User: Which surface of Halobacterium salinarum phosphoribosyl-ATP pyrophosphatase does this nanobody cover?

Target: MSDPLRELFDVIEDRKETMPENSYTASLLADDEKGENAALEKVGEEATEFLLAAKDGDTDELAHEGADVVYHMLVVLAQQDMDVEALLAELDDRR

Starting nanobody: DVQLVESGGGLVQPGGSLRLSCAASGFTSRHAIMGWFRQAPGKEREFIGAILWSDGTAYYEVSEKGRFTISRDNSKNTLYLQMNSLRPEDTAVYYCAAALGILGDTEPDYWGQGTLVTVSS

Model: It covers the target's loop from Pro20 to Ser23 and nearby helices bearing Leu8, Val11, Arg15, Tyr24, Lys42, Glu61, His64 and Tyr71. All structures and binding effects here are computed, not measured. Numbering runs sequentially along each chain, without an antibody scheme. Each mutant is made from, and compared with, the best nanobody so far, called the template.

User: What does Ala99Ser + Thr106Asn do?

Model: Predicted affinity is about the same, so the template stays. Position 99 makes no lasting contact either way. In CDR3, Asn106 keeps threonine's contacts with target Pro20 and Asn22 but no longer rests against Arg15 and Ser23.

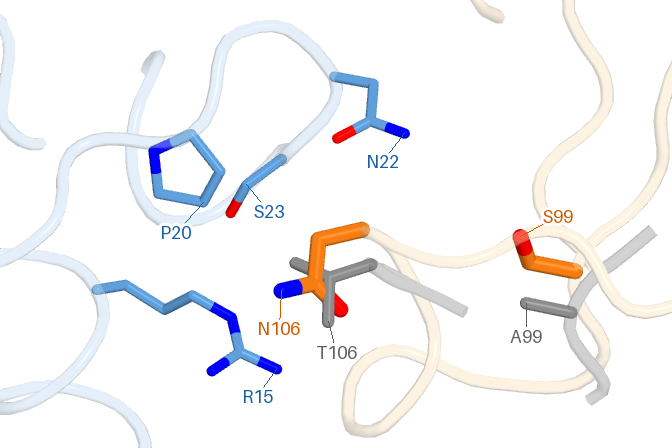
Thr106Asn and Ala99Ser, old side chains gray and new orange, with target Arg15, Pro20, Asn22 and Ser23 in blue. Only one of the repeated predictions is pictured each time, with dashes for its possible hydrogen bonds; only those that persist from model to model count as bonds in the text.

User: And Ile102Tyr + Leu103Lys + Asp105Ile + Thr106Trp?

Model: This is expected to be a far weaker binder, with no reliable placement. Putting charge beside target Leu8 and Val11 may hurt, as may removing Asp105's hydrogen bond to the target's Tyr24 backbone.

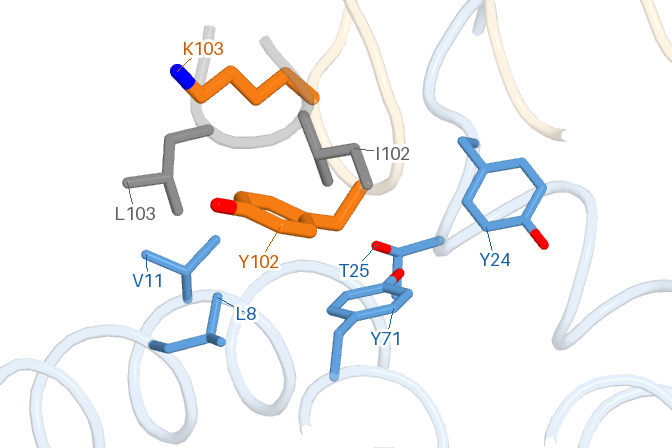
Ile102Tyr and Leu103Lys with target Leu8, Val11, Tyr24 and Tyr71.

User: What about Leu103Ile?

Model: The modelled interaction gets slightly stronger, making this the template. Like leucine, isoleucine lies against target Leu8 and Val11 and bonds to Arg15 through its backbone, so the contacts leave the gain unexplained.

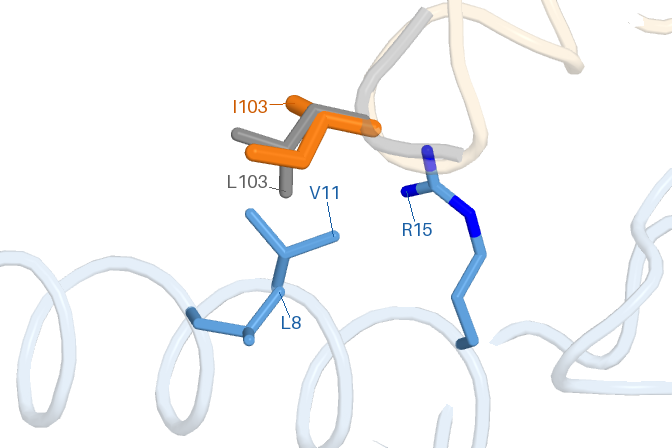
Leu103Ile with target Leu8, Val11 and Arg15.

User: Arg30Ser + Thr57Lys + Tyr59Leu + Thr106Asn?

Model: Predicted affinity is far lower, and the docking is uncertain. In CDR2, Thr57 hydrogen-bonds to target Lys42, which lysine could repel, while leucine may not replace Tyr59's ring against target Ser23, Tyr24 and Ser27.

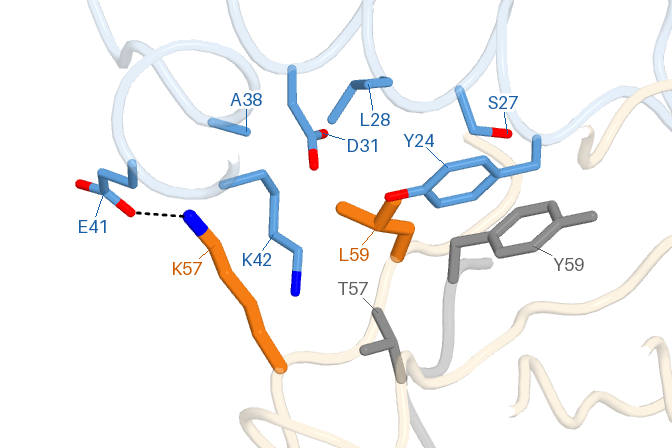
Tyr59Leu and Thr57Lys with target Tyr24, Ser27 and Lys42.

User: How does Ile103Tyr fare?

Model: It is expected to be a weaker binder. The nanobody shifts, and Tyr103 leaves target Leu8, Val11 and Arg15 for Tyr24, Asp68, Tyr71 and His72. Even with a hydrogen bond to Asp68, the new arrangement apparently fails to compensate.

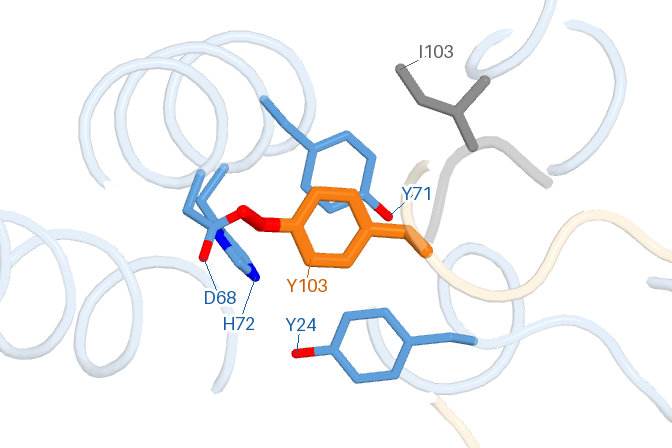
Ile103Tyr with target Tyr24, Asp68, Tyr71 and His72, the old binder overlaid on the new pose.

User: Thr57Ser + Ile103Tyr + Gly104Ser + Thr106Asn?

Model: Predicted affinity is higher, and this becomes the template. Here Tyr103 stays on target Leu8 and Val11, Ser57 retains the bond to target Lys42, and Ser104 only grazes target Arg15. Asn106 and the Ile102 backbone gain hydrogen bonds to that arginine, and Asp105 gains one to target Ser23. This richer network may explain the gain, though no single substitution can be credited.

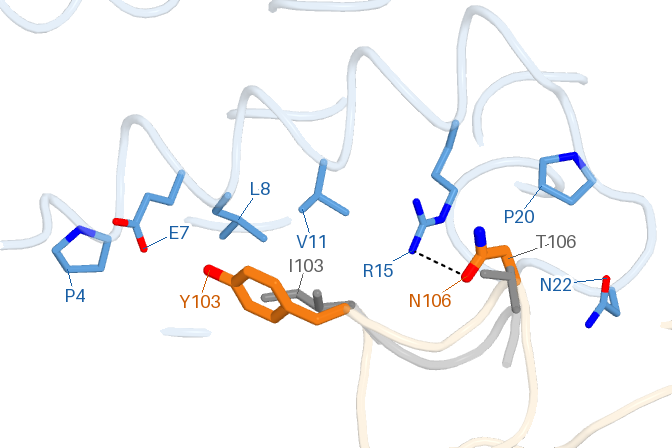
Thr106Asn and Ile103Tyr with target Leu8, Val11, Arg15 and Pro20.

User: Leu100Glu + Ile102Pro + Ser104Gly + Asn106Gly?

Model: The modelled interaction gets much weaker, leaving no trustworthy pose. Glycine removes the Asn106 side chain that bonds to target Arg15, and a proline with two glycines could reshape CDR3.

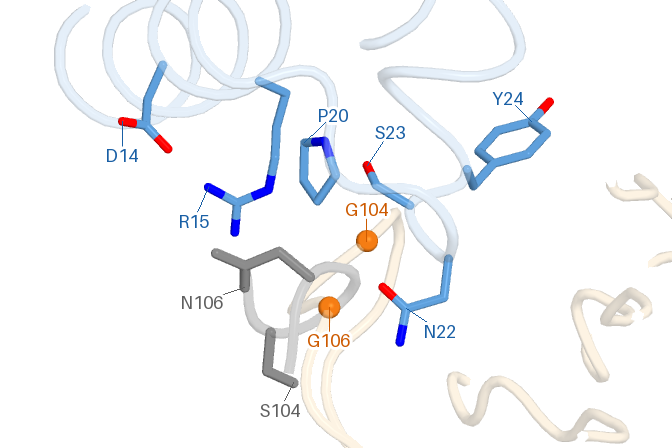
Asn106Gly and Ser104Gly with target Arg15, Pro20 and Asn22.

User: What happens with Tyr59Gln + Tyr103Asp?

Model: Predicted affinity is much lower, and the new contacts are uncertain. Two rings disappear, one covering target Ser23, Tyr24 and Ser27, the other Leu8 and Val11. That hydrophobic pair probably suits a carboxylate poorly.

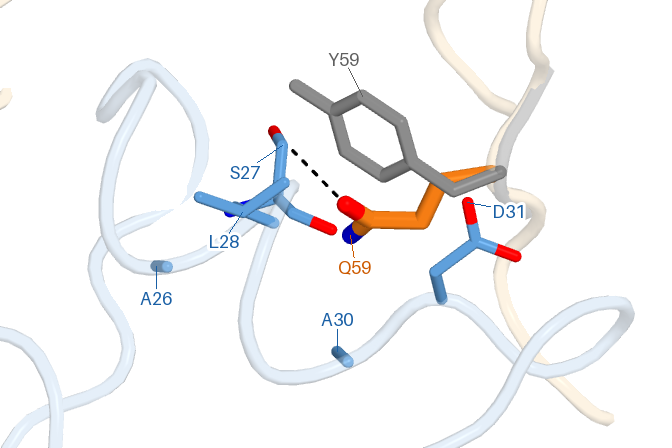
Tyr59Gln with target Ala26, Ser27 and Leu28, the old binder overlaid on the new pose.

User: And Ile102Pro alone?

Model: It is expected to be a far weaker binder, without a settled placement. Ile102 touches target Tyr71 and bonds to Arg15 through its backbone; proline's constrained ring may disturb both.

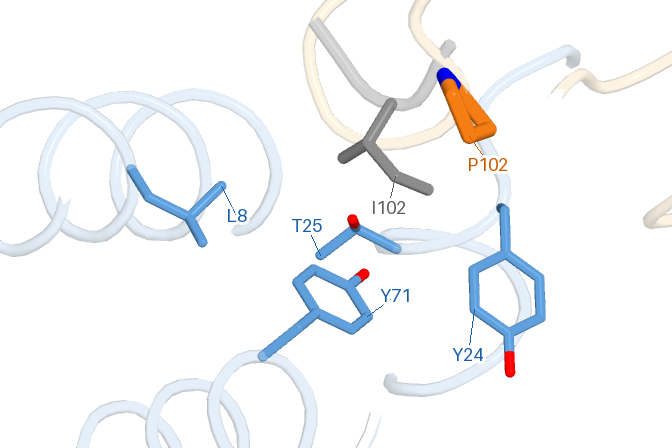
Ile102Pro with target Leu8, Tyr24 and Tyr71.

User: Leu52Lys + Ile102Pro + Ser104Gly + Asn106Gly?

Model: Predicted affinity is far lower, with no dependable structure. The substitutions affect contacts with target Tyr24, Tyr71 and Arg15, though the proline, damaging alone, could be explanation enough.

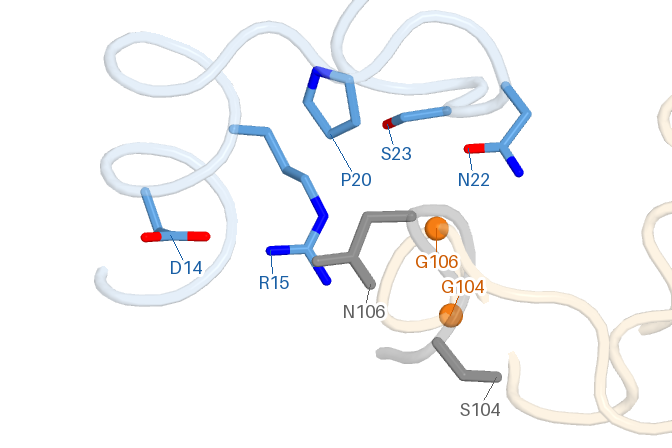
Asn106Gly and Ser104Gly with target Arg15, Pro20 and Ser23.

User: Leu52Lys + Ser104Gly + Asn106Gly + Glu107Asp?

Model: The modelled interaction gets far weaker even without proline, and the pose is unresolved. Losing Asn106's hold on target Arg15 and Pro20 may contribute, as may a floppier CDR3.

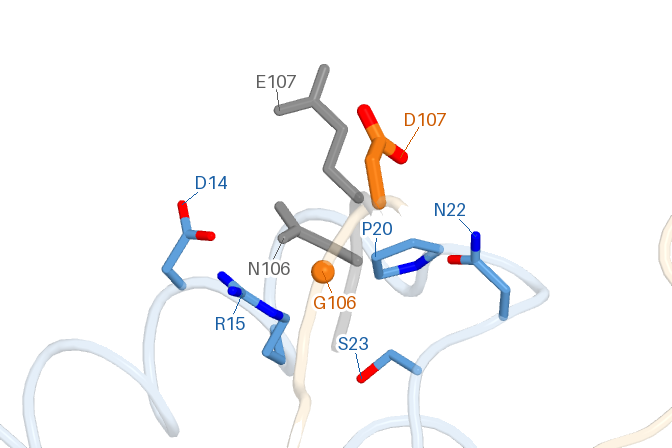
Asn106Gly and Glu107Asp with target Arg15, Pro20 and Asn22.

User: What does Glu107Gly do?

Model: Predicted affinity is much lower, with no convincing docking. Glu107 only brushes target Asn22, so its contacts do not explain this. Perhaps it supports the shape of CDR3.

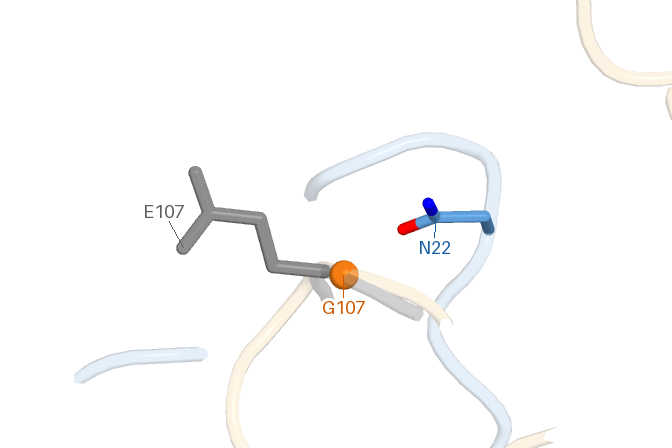
Glu107Gly with target Asn22.

User: How about Arg30Tyr?

Model: This mutant is expected to be a much weaker binder and cannot be placed reliably. In CDR1, Arg30 forms a salt bridge with target Glu61 and leans on His64. Neutral tyrosine cannot supply that charge pairing, a plausible cause.

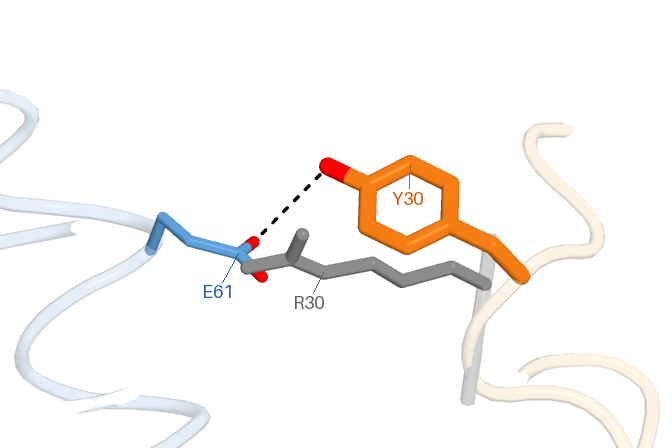
Arg30Tyr with target Glu61, the old binder overlaid on the new pose.

User: Leu52Phe + Ser54Gly + Asp105Glu + Asn106Tyr?

Model: The modelled interaction gets far weaker, and its geometry is unclear. Asp105 pairs with target Arg15 and hydrogen-bonds to Ser23, Thr25 and the Tyr24 backbone. Glutamate keeps the charge but may be too long, and tyrosine at 106 could crowd the same site.

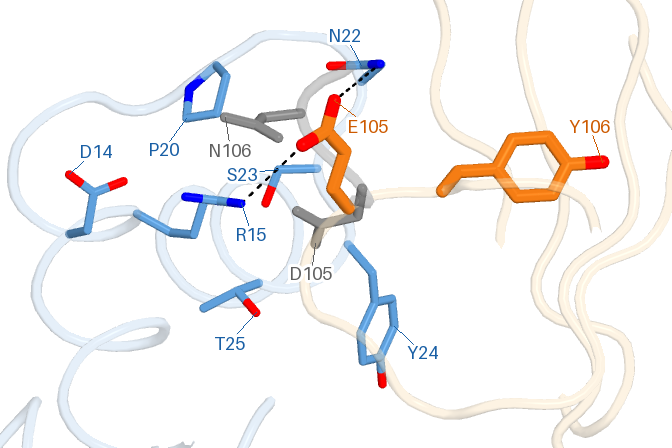
Asp105Glu and Asn106Tyr with target Arg15, Ser23, Tyr24 and Thr25.

User: Arg30His + Asp105Phe?

Model: Predicted affinity is far lower, with no credible pose. Both original residues form salt bridges, to target Glu61 and Arg15 respectively, which mostly neutral histidine and nonpolar phenylalanine are unlikely to replace.

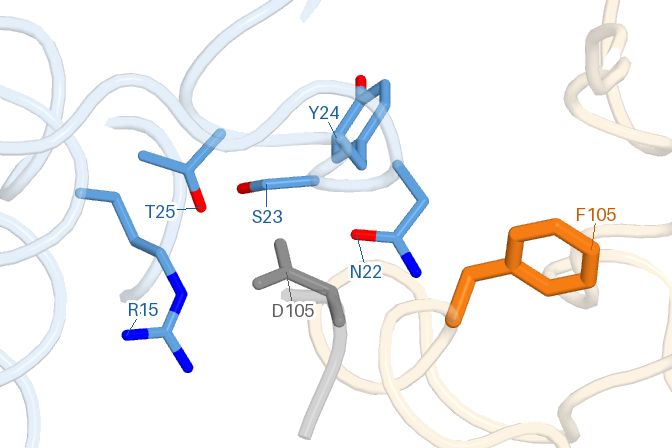
Asp105Phe with target Arg15, Ser23 and Thr25.

User: And Ile33Leu + Asn106Gln?

Model: A much weaker binder is expected, its placement uncertain. Ile33 hardly reaches target Tyr24, whereas Asn106 bonds to target Arg15. Glutamine's extra carbon might misplace the amide, although an effect of Leu33 cannot be excluded.

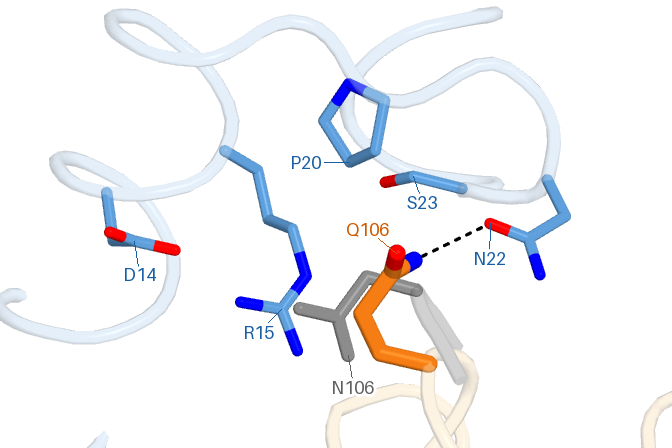
Asn106Gln with target Arg15, Pro20 and Asn22.

User: What about Leu52Lys alone?

Model: The modelled interaction is essentially unchanged, so the template stays. Lysine preserves leucine's contact with target Tyr24 and adds a salt bridge to Asp68. That target aspartate also ends up near the binder's Asp55, and repulsion may offset the benefit.

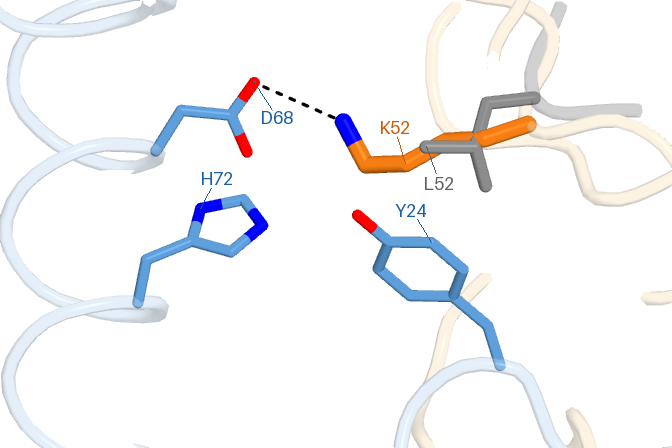
Leu52Lys with target Tyr24, Asp68 and His72.

User: Ala99Ser + Leu100Glu?

Model: Predicted affinity is higher, and both substitutions enter the template. Neither CDR3 position holds a persistent target contact before or after, so the effect may be indirect, perhaps through loop conformation.

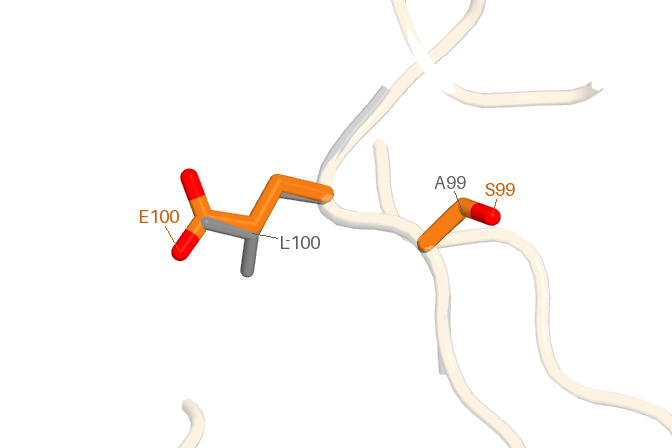
Ala99Ser and Leu100Glu, with no target residue close enough to draw.

User: Leu52Phe + Glu100Lys + Ile102Pro + Asn106Phe?

Model: The modelled interaction gets much weaker, with no well-defined complex. Proline at 102 is already harmful alone, and phenylalanine cannot reproduce Asn106's side-chain bond to target Arg15. The other substitutions' effects cannot be separated.

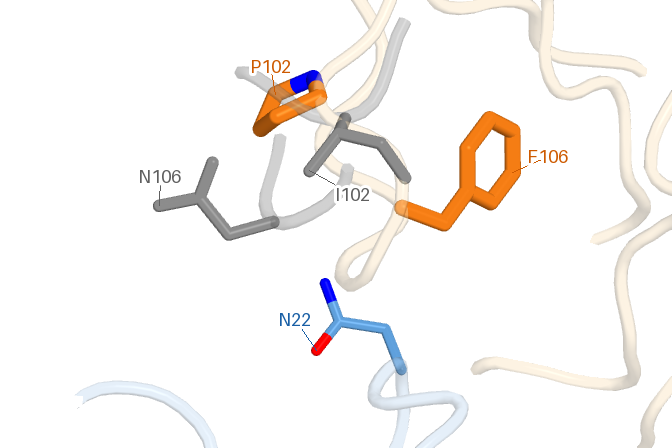
Asn106Phe and Ile102Pro with target Asn22, the old binder overlaid on the new pose.

User: Which design is best overall?

Model: The one carrying Thr57Ser + Ala99Ser + Leu100Glu + Leu103Tyr + Gly104Ser + Thr106Asn relative to the start. Its predicted affinity is far higher than the original's, with moderate confidence in the modelled interface.

Its sequence: DVQLVESGGGLVQPGGSLRLSCAASGFTSRHAIMGWFRQAPGKEREFIGAILWSDGSAYYEVSEKGRFTISRDNSKNTLYLQMNSLRPEDTAVYYCAASEGIYSDNEPDYWGQGTLVTVSS

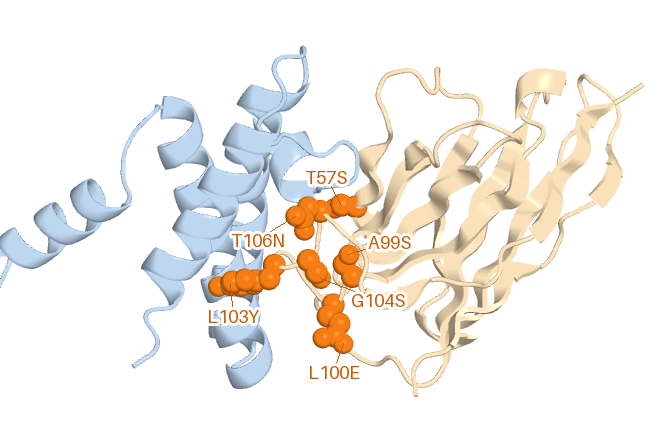
The whole complex, target pale blue and binder pale orange, with side chains that differ from the start as orange spheres.

User: What does this target want from a binder?

Model: The predictions favor short polar side chains around target Arg15 and the stretch from Pro20 to Thr25, supplied by the binder's Asp105 and Asn106. Beside them, they favor hydrophobic cover: Ile102 on target Tyr71, and position 103 on target Leu8 and Val11. Leucine or isoleucine fits there, while tyrosine stays in place only with accompanying substitutions.

Outside CDR3, the favored design has Arg30's positive charge at target Glu61, a small hydroxyl residue at 57 for target Lys42, and Tyr59's ring over target Ser23, Tyr24 and Ser27. Position 52 accepts leucine or lysine, and framework Phe37 and Phe47 meet target Asn22.

Binder residues with little contact also matter, since the predictions favor Ser99 with Glu100, and keeping Glu107. They disfavor Ile102Pro, Glu107Gly and Arg30Tyr individually. Charge at 103 and replacements of Tyr59, Asp105 or Asn106 also look unfavorable, though that evidence comes only from combined substitutions.